# An antibody Fv against a plasmid stabilization system protein

A phenylalanine on a strand near the N-terminus marked this site on a plasmid stabilization system protein from Planctomycetota. Around it lay other aromatic residues, two helices and an arginine from another strand.

Target sequence: MDERPFWFHPDASAEVLVAHDRYGEVTFKLAERFQDELERSRQTITRGPQVWPEYLYGTQRYLLKGFPYFIVYRAVPDRIEIIAVAHERQRPGYWADRTVS

Starting Fv: VH: QVQLVQSGGGVVQPRRSLRLSCAASGFPFLVIDMHWVRQAPGKGLEWVAVISQDGVDKYYADSVKGRFTVSRDNSKNTLYLQMNSLRAEDTSVYYCARELVGPGLSPKSRNAFDTWGQGTLVTVSS VL: QPVLTQPPSASGSPGQRVTISCSGSSSNIGSYGVNWYQQLPGTAPKLLIYSNNKRLSGVPDRFSGSKSGTSASLAISGLQSEDEAVYYCAAGDSSRPGSVVFGGGTKLTVL

Predicted structure:
């Protein structure tokens, strides 16, 4: 398995916190489920980053189960870069500026 | 509720070792860089260490480099500080702290700590 | 020795405005956002201001921050007895990735 290090772009981290807090306003358990699914998804990506669908600007995407969110990521030789944790209703590619660094 | 709950302090003799723990809850721990900050009795705050989200990148203050090791276990939502070769000047309250993230914060503005643990006293004395 | 310089004490009467200065260099305040923390006796520090002048959610608007060049200032208007605390400034530092430097702290007394 490919066990490269991972890194969340700061704006992706912010998106995760916002989503988590919004689910927490519904129930504590829903926020926990979101966090658990995010970690499960991150582990799945890190173990086999090449197998998931290609997306915009040289990225790939991974859909969270049970939530209207997907992870936008880029596998570079030394790291898995998590570019966005995007809601399905957001404009495709709004995170494009995050891929130039 | 966002919390950092610390444990593992105590009184130790010089040149001995101690491990501090900081358990996180109420937020997605894996997306946040974590820090240690200490405060000697009656003194100010001193930054000690930072660890990246995945635990790979670690940086230390010169005063502790080579003696302290920061680590994290994202499966347990826990941050650690291994303190070896302890000295009297390491006597401090140790705080864990999470780095503030927010929409559009520049890299040069991400050095704030919006949540702190309650503090753990480490006393190094003979 | 703290890297950033703060006055060791400050005081004011209820209702007055007090300012606390913080002086650094181009490698810290000149290059990074300035943050301000309040520490009440026996408690962990609490973030008040980040990015020079932005208040954390829940912080009263009588707290404000500013930065000019390599100096920063925390202002507290409408001073109240519960504002009695030690206040620390902090900033990143270009000498080391991810590092933070602190001021020595200013003990604010409400008369």
């Amino acid at each position: 398995m490919d066990e490269r290090p991972f890194w969340f772009h700061p704006d992706a981290s912010a998106e995760v916190l916002v989503a988590h807090d919004r689910y927490g306003e519904v129930t504590f358990k829903l926020a926990e489920r979101f966090q658990d699914e995010l970690e499960r998804s991150r582990q799945t990506i890190t173990r086999g980053p090449q197998v998931w669908p290609e997306y915009l600007y040289g990225t790939q995407r991974y859909l969270l189960k049970g939530f209207p969110y997907f992870i936008v990521y880029r596998a570079v030789p030394d790291r898995i870069e998590i570019i966005a944790v995007a809601h399905e209703r957001q404009r495709p590619g709004y995170w494009a500026d995050r891929t130039v660094s | 509720q966002v919390q950092l709950v610390q444990s593992g302090g105590g009184v130790v003799q010089p040149r001995r070792s101690l491990r501090l723990s900081c358990a996180a809850s109420g937020f997605p721990f894996l997306v946040i860089d974590m820090h240690w900050v200490r405060q000697a009795p009656g003194k100010g705050l001193e930054w000690v260490a930072v660890i990246s989200q995945d635990g790979v990148d670690k940086y230390y203050a010169d005063s502790v480099k080579g003696r302290f090791t920061v680590s994290r276990d994202n499966s347990k939502n826990t941050l650690y500080l291994q303190m070896n070769s302890l000295r009297a000047e390491d006597t401090s309250v140790y705080y864990c702290a999470r780095e503030l993230v927010g929409p559009g914060l520049s890299p040069k503005s991400r050095n704030a700590f919006d949540t702190w643990g309650q503090g753990t006293l480490v006393t190094v004395s003979s | 020795q703290p890297v950033l310089t703060q006055p060791p004490s400050a005081s004011g009467s209820p209702g007055q405005r007090v300012t606390i200065s913080c002086s650094g260099s181009s490698s810290n305040i000149g290059s990074y956002g300035v943050n301000w923390y309040q520490q009440l006796p026996g408690t962990a520090p609490k973030l008040l201001i980040y990015s020079n002048n932005k208040r954390l959610s829940g912080v009263p608007d009588r707290f404000s921050g500013s930065k000019s060049g390599t100096s920063a200032s925390l202002a507290i208007s409408g001073l109240q007895s519960e504002d009695e605390a030690v206040y620390y400034c902090a900033a990143g530092d270009s000498s080391r990735p991810g590092s933070v430097v602190f001021g020595g702290g200013t003990k604010l007394t409400v008369l």

All structures and outcomes here were computed, so they are plausible predictions that no experiment has verified. H: and L: denote the binder's heavy and light chains, and unprefixed residues belong to the target. Numbering runs sequentially along each chain rather than by an antibody scheme. Each round was built on and compared with the baseline, the best design up to that point.

## CDR-H3 and the first helix

Round 1 made the substitution H:Pro103Met in CDR-H3, where the proline had only grazed Asp11 and Ala14. Predicted affinity rose, and the variant became the baseline. Methionine lay against Asp11, Ala14 and Glu15, while H:Val101 gained contact with Ala14. The longer, flexible side chain probably covered more of the helix surface.

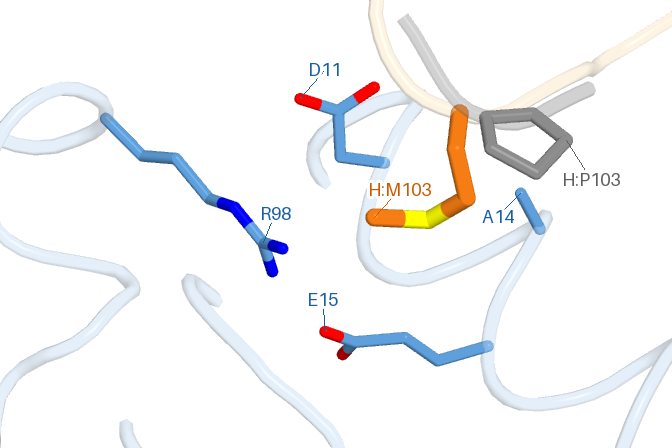
H:Pro103Met beside the target's Asp11, Ala14, Glu15 and Arg98, with the old side chain gray, the new one orange and target residues blue. Throughout, dashed lines are the polar contacts of just the one model drawn; a bond that most other predictions lack is treated as absent in the text.

## CDR-H1 between the helices and the strand

Round 2 paired H:Pro28Asn in CDR-H1 with H:Arg98Trp in CDR-H3. The proline had rested against Val16, Leu17, His20 and Gln35, and the arginine had just reached Leu17. Predicted affinity fell sharply, and the complex could not be modelled reliably. A polar amide may have suited the largely hydrophobic patch poorly, or tryptophan may have disturbed the base of CDR-H3.

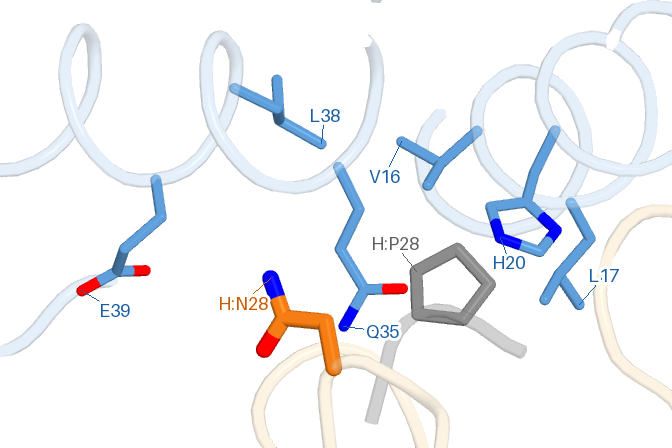
H:Pro28Asn among Val16, Leu17, His20, Gln35, Leu38 and Glu39.

Round 3 combined H:Gly26Arg and H:Leu30Asp. The glycine had brushed His20 and Asp21, while the leucine had packed against Phe6, Phe8 and Glu39. The predicted effect was strongly negative, with no dependable binding geometry. Placing a carboxylate beside aromatic rings and acidic Glu39 was a plausible cause, though the arginine could also have contributed.

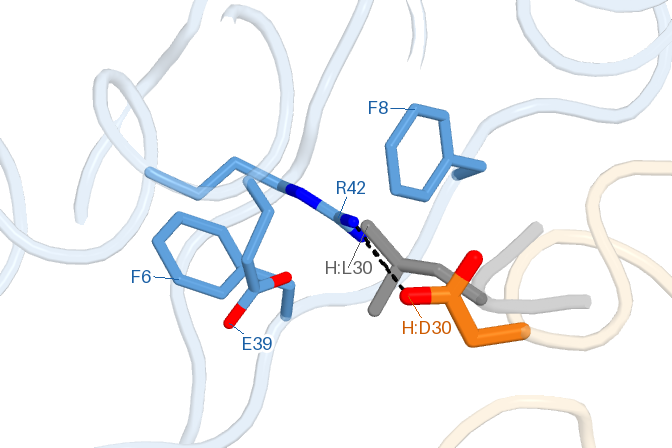
H:Leu30Asp beside Phe6, Phe8, Glu39 and Arg42.

Round 4 introduced H:Pro28Ile and H:Leu30Trp, replacing the proline on Val16, Leu17, His20 and Gln35 and the leucine on Phe6, Phe8 and Glu39. The pair was expected to enhance affinity, and both substitutions joined the baseline. Isoleucine met Val16, His20, Phe34 and Gln35, and tryptophan met Phe8, Leu38 and Arg42. Nearby, H:Gln53 gained Trp7, but H:Asp54 lost its packing and backbone hydrogen bond with Phe6, and H:Val56 left Pro5. Larger hydrophobic side chains may have filled the surface well enough to outweigh those losses, though neither could be credited alone.

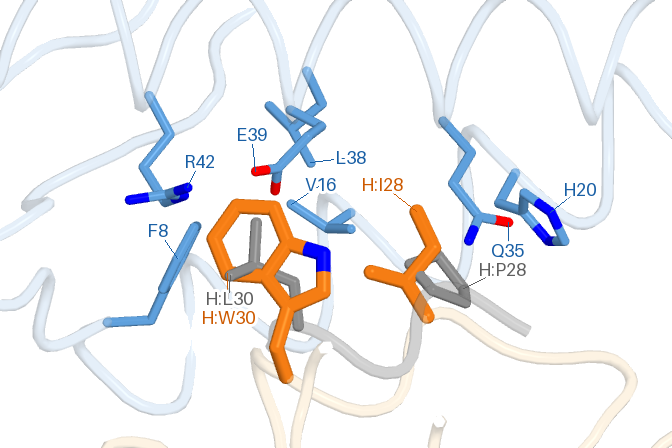
H:Pro28Ile and H:Leu30Trp with Phe8, Val16, His20, Gln35, Leu38 and Arg42.

Round 5 tried H:Ile28Ser with H:Gly102Tyr. The isoleucine had bridged Val16, His20, Phe34 and Gln35, and the CDR-H3 glycine had skimmed Asp11 and Ala14. Predicted affinity fell steeply. Serine made only glancing contacts, and tyrosine engaged the target no further than glycine had. Lost hydrophobic bulk at H:28 was a likely contributor.

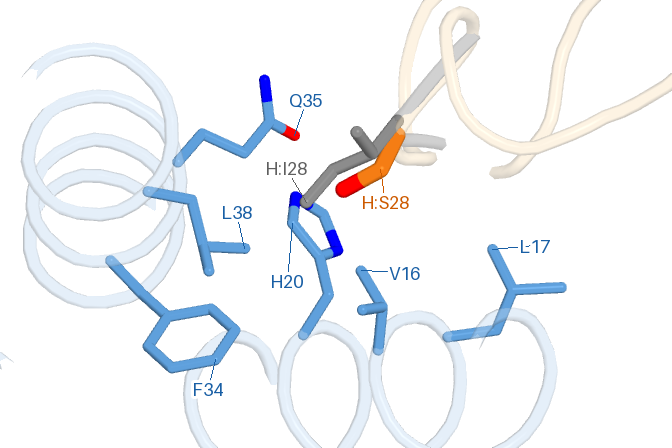
H:Ile28Ser facing Val16, Leu17, His20, Phe34, Gln35 and Leu38.

In round 6, H:Ile28Pro and H:Gly102Ala replaced the same helix-bridging isoleucine and the glycine near Asp11 and Ala14. The predicted effect was negative. Proline kept Val16, His20 and Gln35 but missed Phe34, and alanine added no contact. The compact ring probably filled the space less fully than isoleucine.

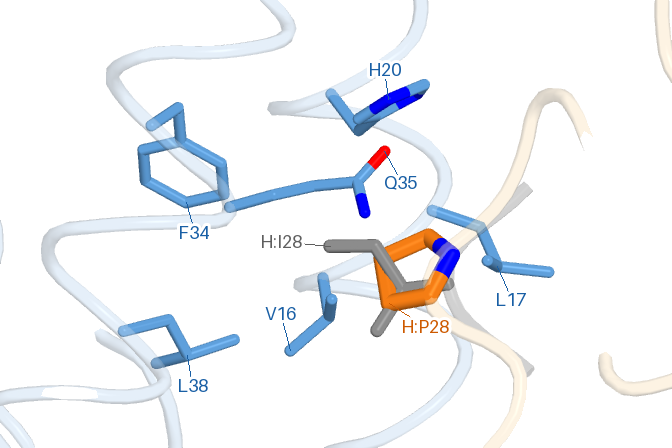
H:Ile28Pro facing Val16, Leu17, His20, Phe34, Gln35 and Leu38.

Round 7 coupled H:Ile28Pro, again between the helices, with H:Phe27Trp, where phenylalanine had lightly touched Leu17 and His20. This was expected to reduce affinity. Tryptophan settled against Leu17, but proline lacked Phe34, H:Val31 lost its packing on Ser13, and H:Gln53 left Trp7. The added contact apparently did not compensate.

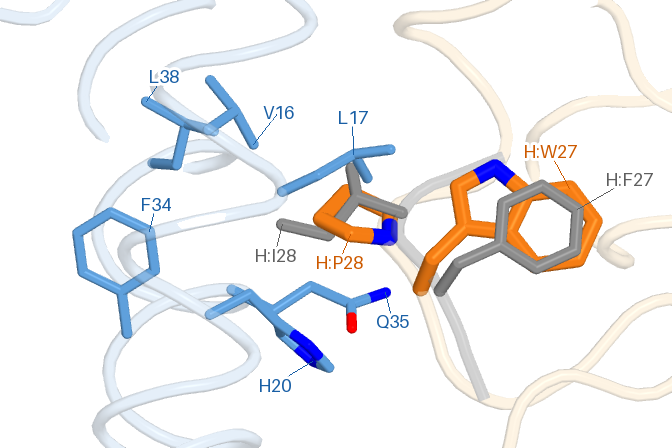
H:Ile28Pro and H:Phe27Trp near Val16, Leu17, His20, Phe34 and Gln35.

## The strand edge and the rim of the site

Round 8 made H:Asp54Phe in CDR-H2 together with H:Gly102Phe. Both old residues had been marginal contacts, the aspartate with Pro5 and Phe6 and the glycine with Asp11 and Ala14. Predicted affinity was essentially unchanged, so the baseline stayed. H:Phe54 lay against Phe6, Phe8 and Arg42, while H:Phe102 remained peripheral. H:Val31 gained Leu17 and H:Val56 regained Pro5, but H:Gln53 lost Trp7. The contacts did not explain why the extra packing brought no benefit.

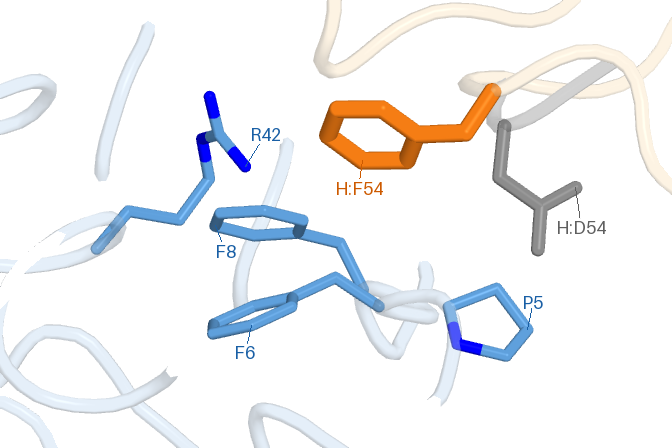
H:Asp54Phe beside Pro5, Phe6, Phe8 and Arg42.

Round 9 tested H:Gly26Ser and H:Arg98Tyr, at residues that had only grazed His20 and Leu17, respectively. The predicted effect was large and negative. Neither replacement held a lasting contact, H:Ile28 lost Phe34, and H:Val101 lost Ser13. Considered with rounds 2 and 3, this suggested that the glycine, the arginine or both supported the shapes of the loops.

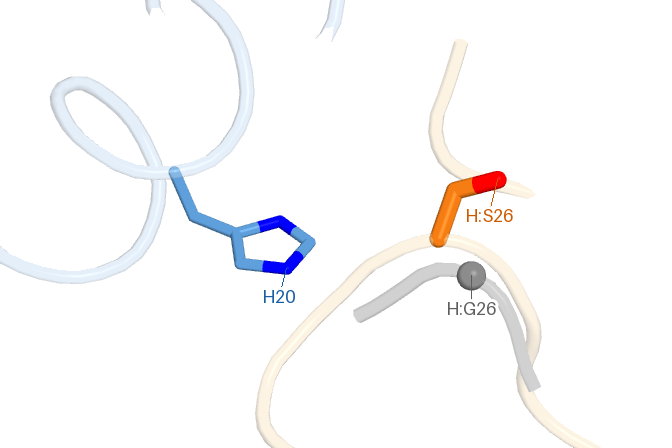
H:Gly26Ser next to His20.

Round 10 changed two neighbours, H:Gln53Arg and H:Asp54Asn. Glutamine had packed against Trp7 and Phe8 and hydrogen-bonded to the Phe8 backbone, while aspartate had skirted Pro5 and Phe6. Predicted affinity fell greatly, and no trustworthy arrangement of the complex emerged. Arginine may have been too long to preserve the backbone bond, although removing the adjacent negative charge could also have mattered.

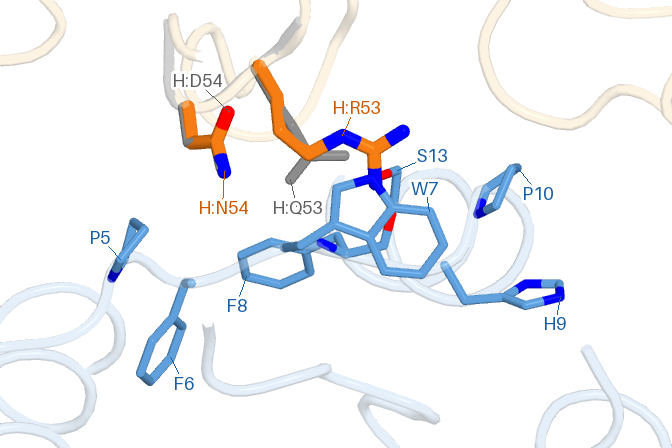
H:Gln53Arg and H:Asp54Asn, laid onto the baseline's pose, near Pro5, Phe6, Trp7, Phe8 and Ser13.

## The helix faces and the neighbouring backbone

Round 11 brought H:Val101Ser and H:Arg110Val into CDR-H3. The original valine had sat on Ser13 and Ala14, and the arginine on Pro10. The pair was expected to reduce affinity substantially. H:Ser101 scarcely reached Ala14, H:Val110 had no persistent partner, and H:Met103 lost Ala14 and Glu15. The loop seemed to have loosened from the helix as a whole.

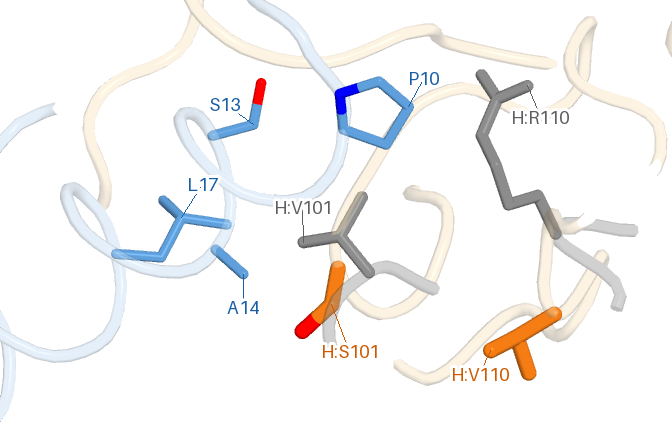
H:Val101Ser and H:Arg110Val with Pro10, Ser13, Ala14 and Leu17.

Round 12 made H:Ile28Thr alone, at the contact with Val16, His20, Phe34 and Gln35. Predicted affinity fell. Threonine retained only Val16. Both residues are beta-branched, but threonine is shorter and carries a hydroxyl, so this was the cleanest evidence that the position favored nonpolar reach.

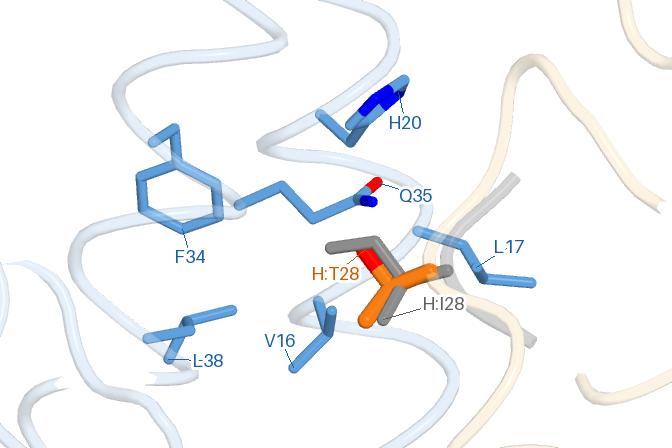
H:Ile28Thr among Val16, Leu17, His20, Phe34, Gln35 and Leu38.

Round 13 combined H:Gln53Asn with H:Met103Pro. Glutamine had contacted Trp7 and Phe8, including the latter's backbone, and methionine had covered Ala14 and Glu15. The predicted effect was positive, and both were carried forward, undoing the substitution of round 1. Asparagine kept the packing and hydrogen bond with Phe8, and proline now met Val18. H:Asp54 gained Trp7 and H:Val56 gained Pro5. The shorter amide may have drawn CDR-H2 closer to the strand, but its contribution was not separated from the proline's.

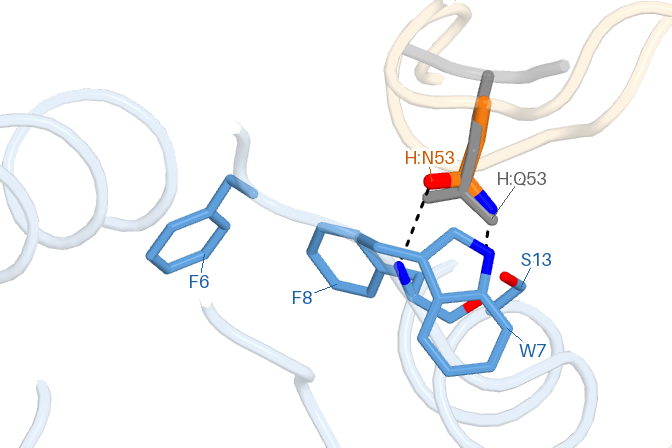
H:Gln53Asn beside Phe6, Trp7, Phe8 and Ser13.

## The Phe8 surface and its charged flanks

Round 14 paired H:Val31Ile with H:Asp57Phe. The valine had nestled against Phe8, Ser13 and Val16, with a backbone hydrogen bond to Ser13, and the aspartate had formed a salt bridge with Arg79. Predicted affinity fell sharply. Isoleucine kept the valine's contacts and added Leu17, but phenylalanine found no stable partner. H:Asp54 lost Pro5 and its own salt bridge to Arg79, and H:Ile28 lost Val16. Broken charge pairing, crowding around Val16 or both could have been responsible.

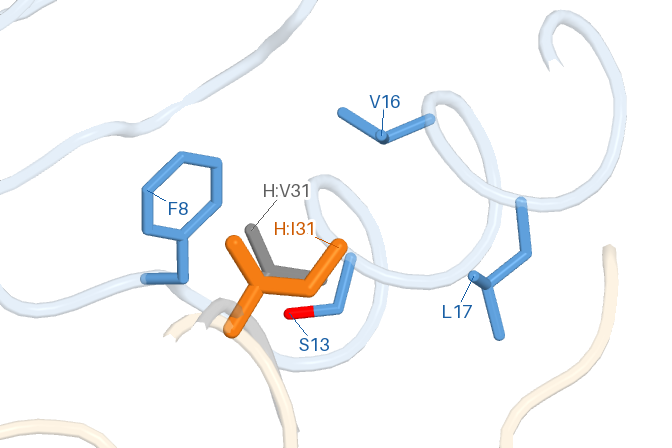
H:Val31Ile against Phe8, Ser13, Val16 and Leu17.

In round 15, H:Asn53Pro replaced the amide bonded to the Phe8 backbone, and H:Gly102Asn replaced the glycine bordering Asp11 and Ala14. The predicted effect was strongly negative. Proline held no contact, and H:Asn102 merely brushed Ala14. H:Trp30 lost the contacts with Phe6 and Glu39 that it had in this baseline, and H:Asp54 lost Trp7, though H:Val31 gained Leu17. Proline cannot donate a hydrogen bond and restricts the backbone, which probably unsettled the fit along the strand.

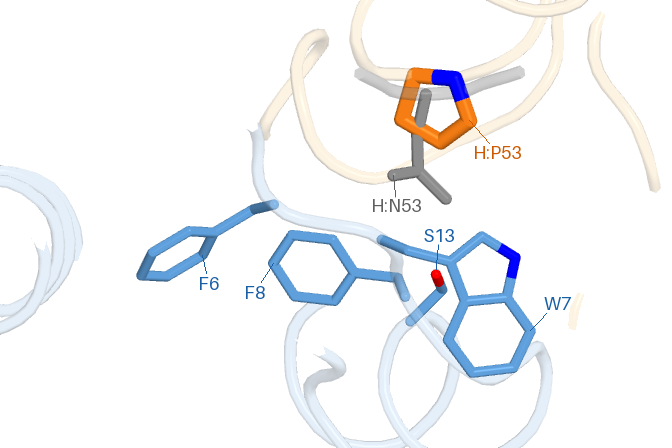
H:Asn53Pro beside Phe6, Trp7, Phe8 and Ser13.

Round 16 tried H:Gly102Arg and H:Arg110Asn. The glycine had skimmed Asp11 and Ala14, while the old arginine had rested on Pro10 and formed a salt bridge with Asp11. Predicted affinity held about level, and the baseline was retained. H:Asn110 lost both interactions, and H:Arg102 touched Asp11 and Ala14 only lightly. Either the contacts of H:Arg110 were dispensable or the new positive charge near Asp11 compensated for them.

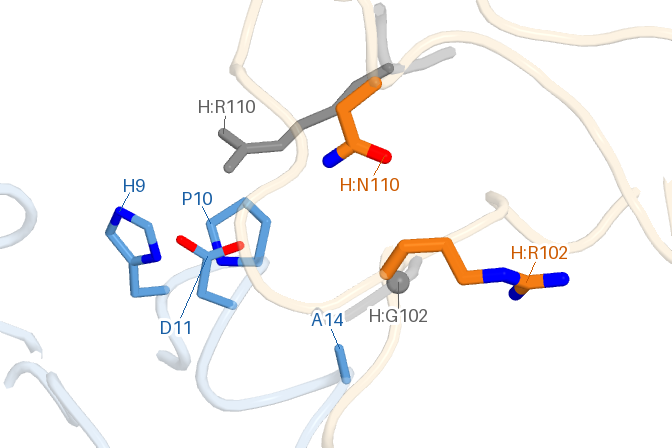
H:Arg110Asn and H:Gly102Arg near His9, Pro10, Asp11 and Ala14.

Round 17 introduced H:Ile28His and H:Asp57Tyr, exchanging the isoleucine on Val16, His20 and Gln35 and the aspartate paired with Arg79. These were expected to reduce affinity greatly. The binder could not be placed with confidence, so the cause remained uncertain, but a hydrophobic contact residue and a complementary charge had been removed at once.

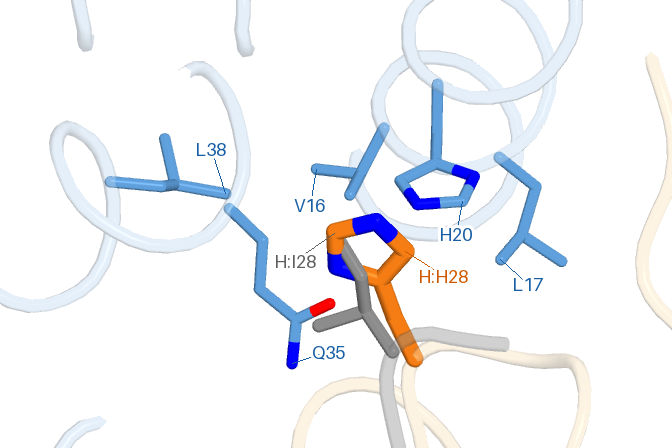
H:Ile28His among Val16, Leu17, His20, Gln35 and Leu38.

Round 18 combined H:Asp57Ile, at the salt bridge with Arg79, and H:Gly102Tyr, at the light contact with Asp11 and Ala14. Predicted affinity fell. Isoleucine hardly reached Arg79, and tyrosine stayed marginal. H:Asp54 also lost its salt bridge, and H:Trp30 lost Phe6. As in rounds 14 and 17, an uncharged side chain appeared to be a poor partner for Arg79, although H:57 was never changed alone.

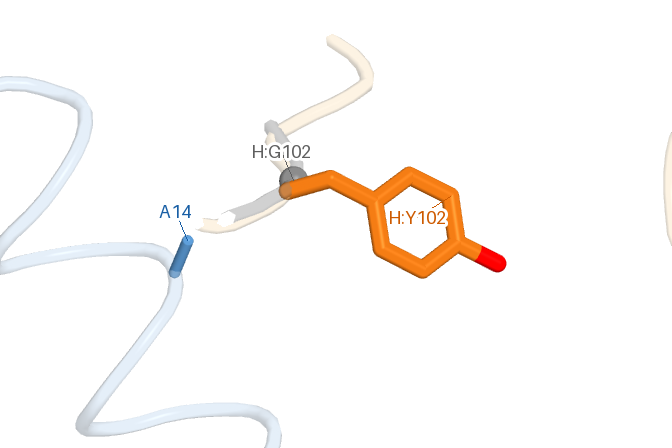
H:Gly102Tyr next to Ala14.

## The whole interface

The best design was that of round 13, with predicted affinity far above that of the starting Fv. It differed from the start by H:Pro28Ile, H:Leu30Trp and H:Gln53Asn.

Final Fv: VH: QVQLVQSGGGVVQPRRSLRLSCAASGFIFWVIDMHWVRQAPGKGLEWVAVISNDGVDKYYADSVKGRFTVSRDNSKNTLYLQMNSLRAEDTSVYYCARELVGPGLSPKSRNAFDTWGQGTLVTVSS VL: QPVLTQPPSASGSPGQRVTISCSGSSSNIGSYGVNWYQQLPGTAPKLLIYSNNKRLSGVPDRFSGSKSGTSASLAISGLQSEDEAVYYCAAGDSSRPGSVVFGGGTKLTVL

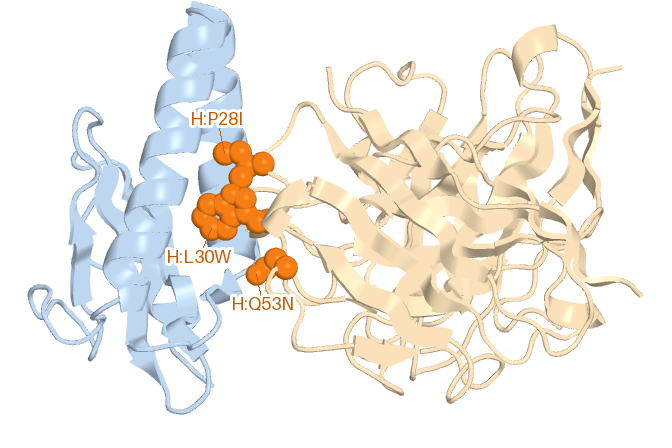
The final complex, with the target pale blue, the binder pale orange and the side chains that differ from the start as orange spheres.

The heavy chain carried the modelled interface. In CDR-H1, the predictions favored a branched, nonpolar isoleucine at H:28 against Val16, His20 and Gln35, together with a large aromatic at H:30 spanning Phe6, Phe8, Leu38, Glu39 and Arg42, and valine kept at H:31. In CDR-H2, they favored a short amide at H:53 to bond with the Phe8 backbone and an acid at H:57 to pair with Arg79, supported by H:Asp54. In CDR-H3, nonpolar residues at H:101 and H:103 covered the first helix, with methionine and proline each serving at H:103 in a different setting.

The predictions argued against small or polar residues at H:28. They also disfavored designs with an acid at H:30, arginine or proline at H:53, an uncharged residue at H:57, serine at H:101, or replacements of H:Gly26 and H:Arg98, though all of these came from paired substitutions. Larger side chains at H:102 were sometimes tolerated, but none gained a firm contact or accompanied a rise in predicted affinity.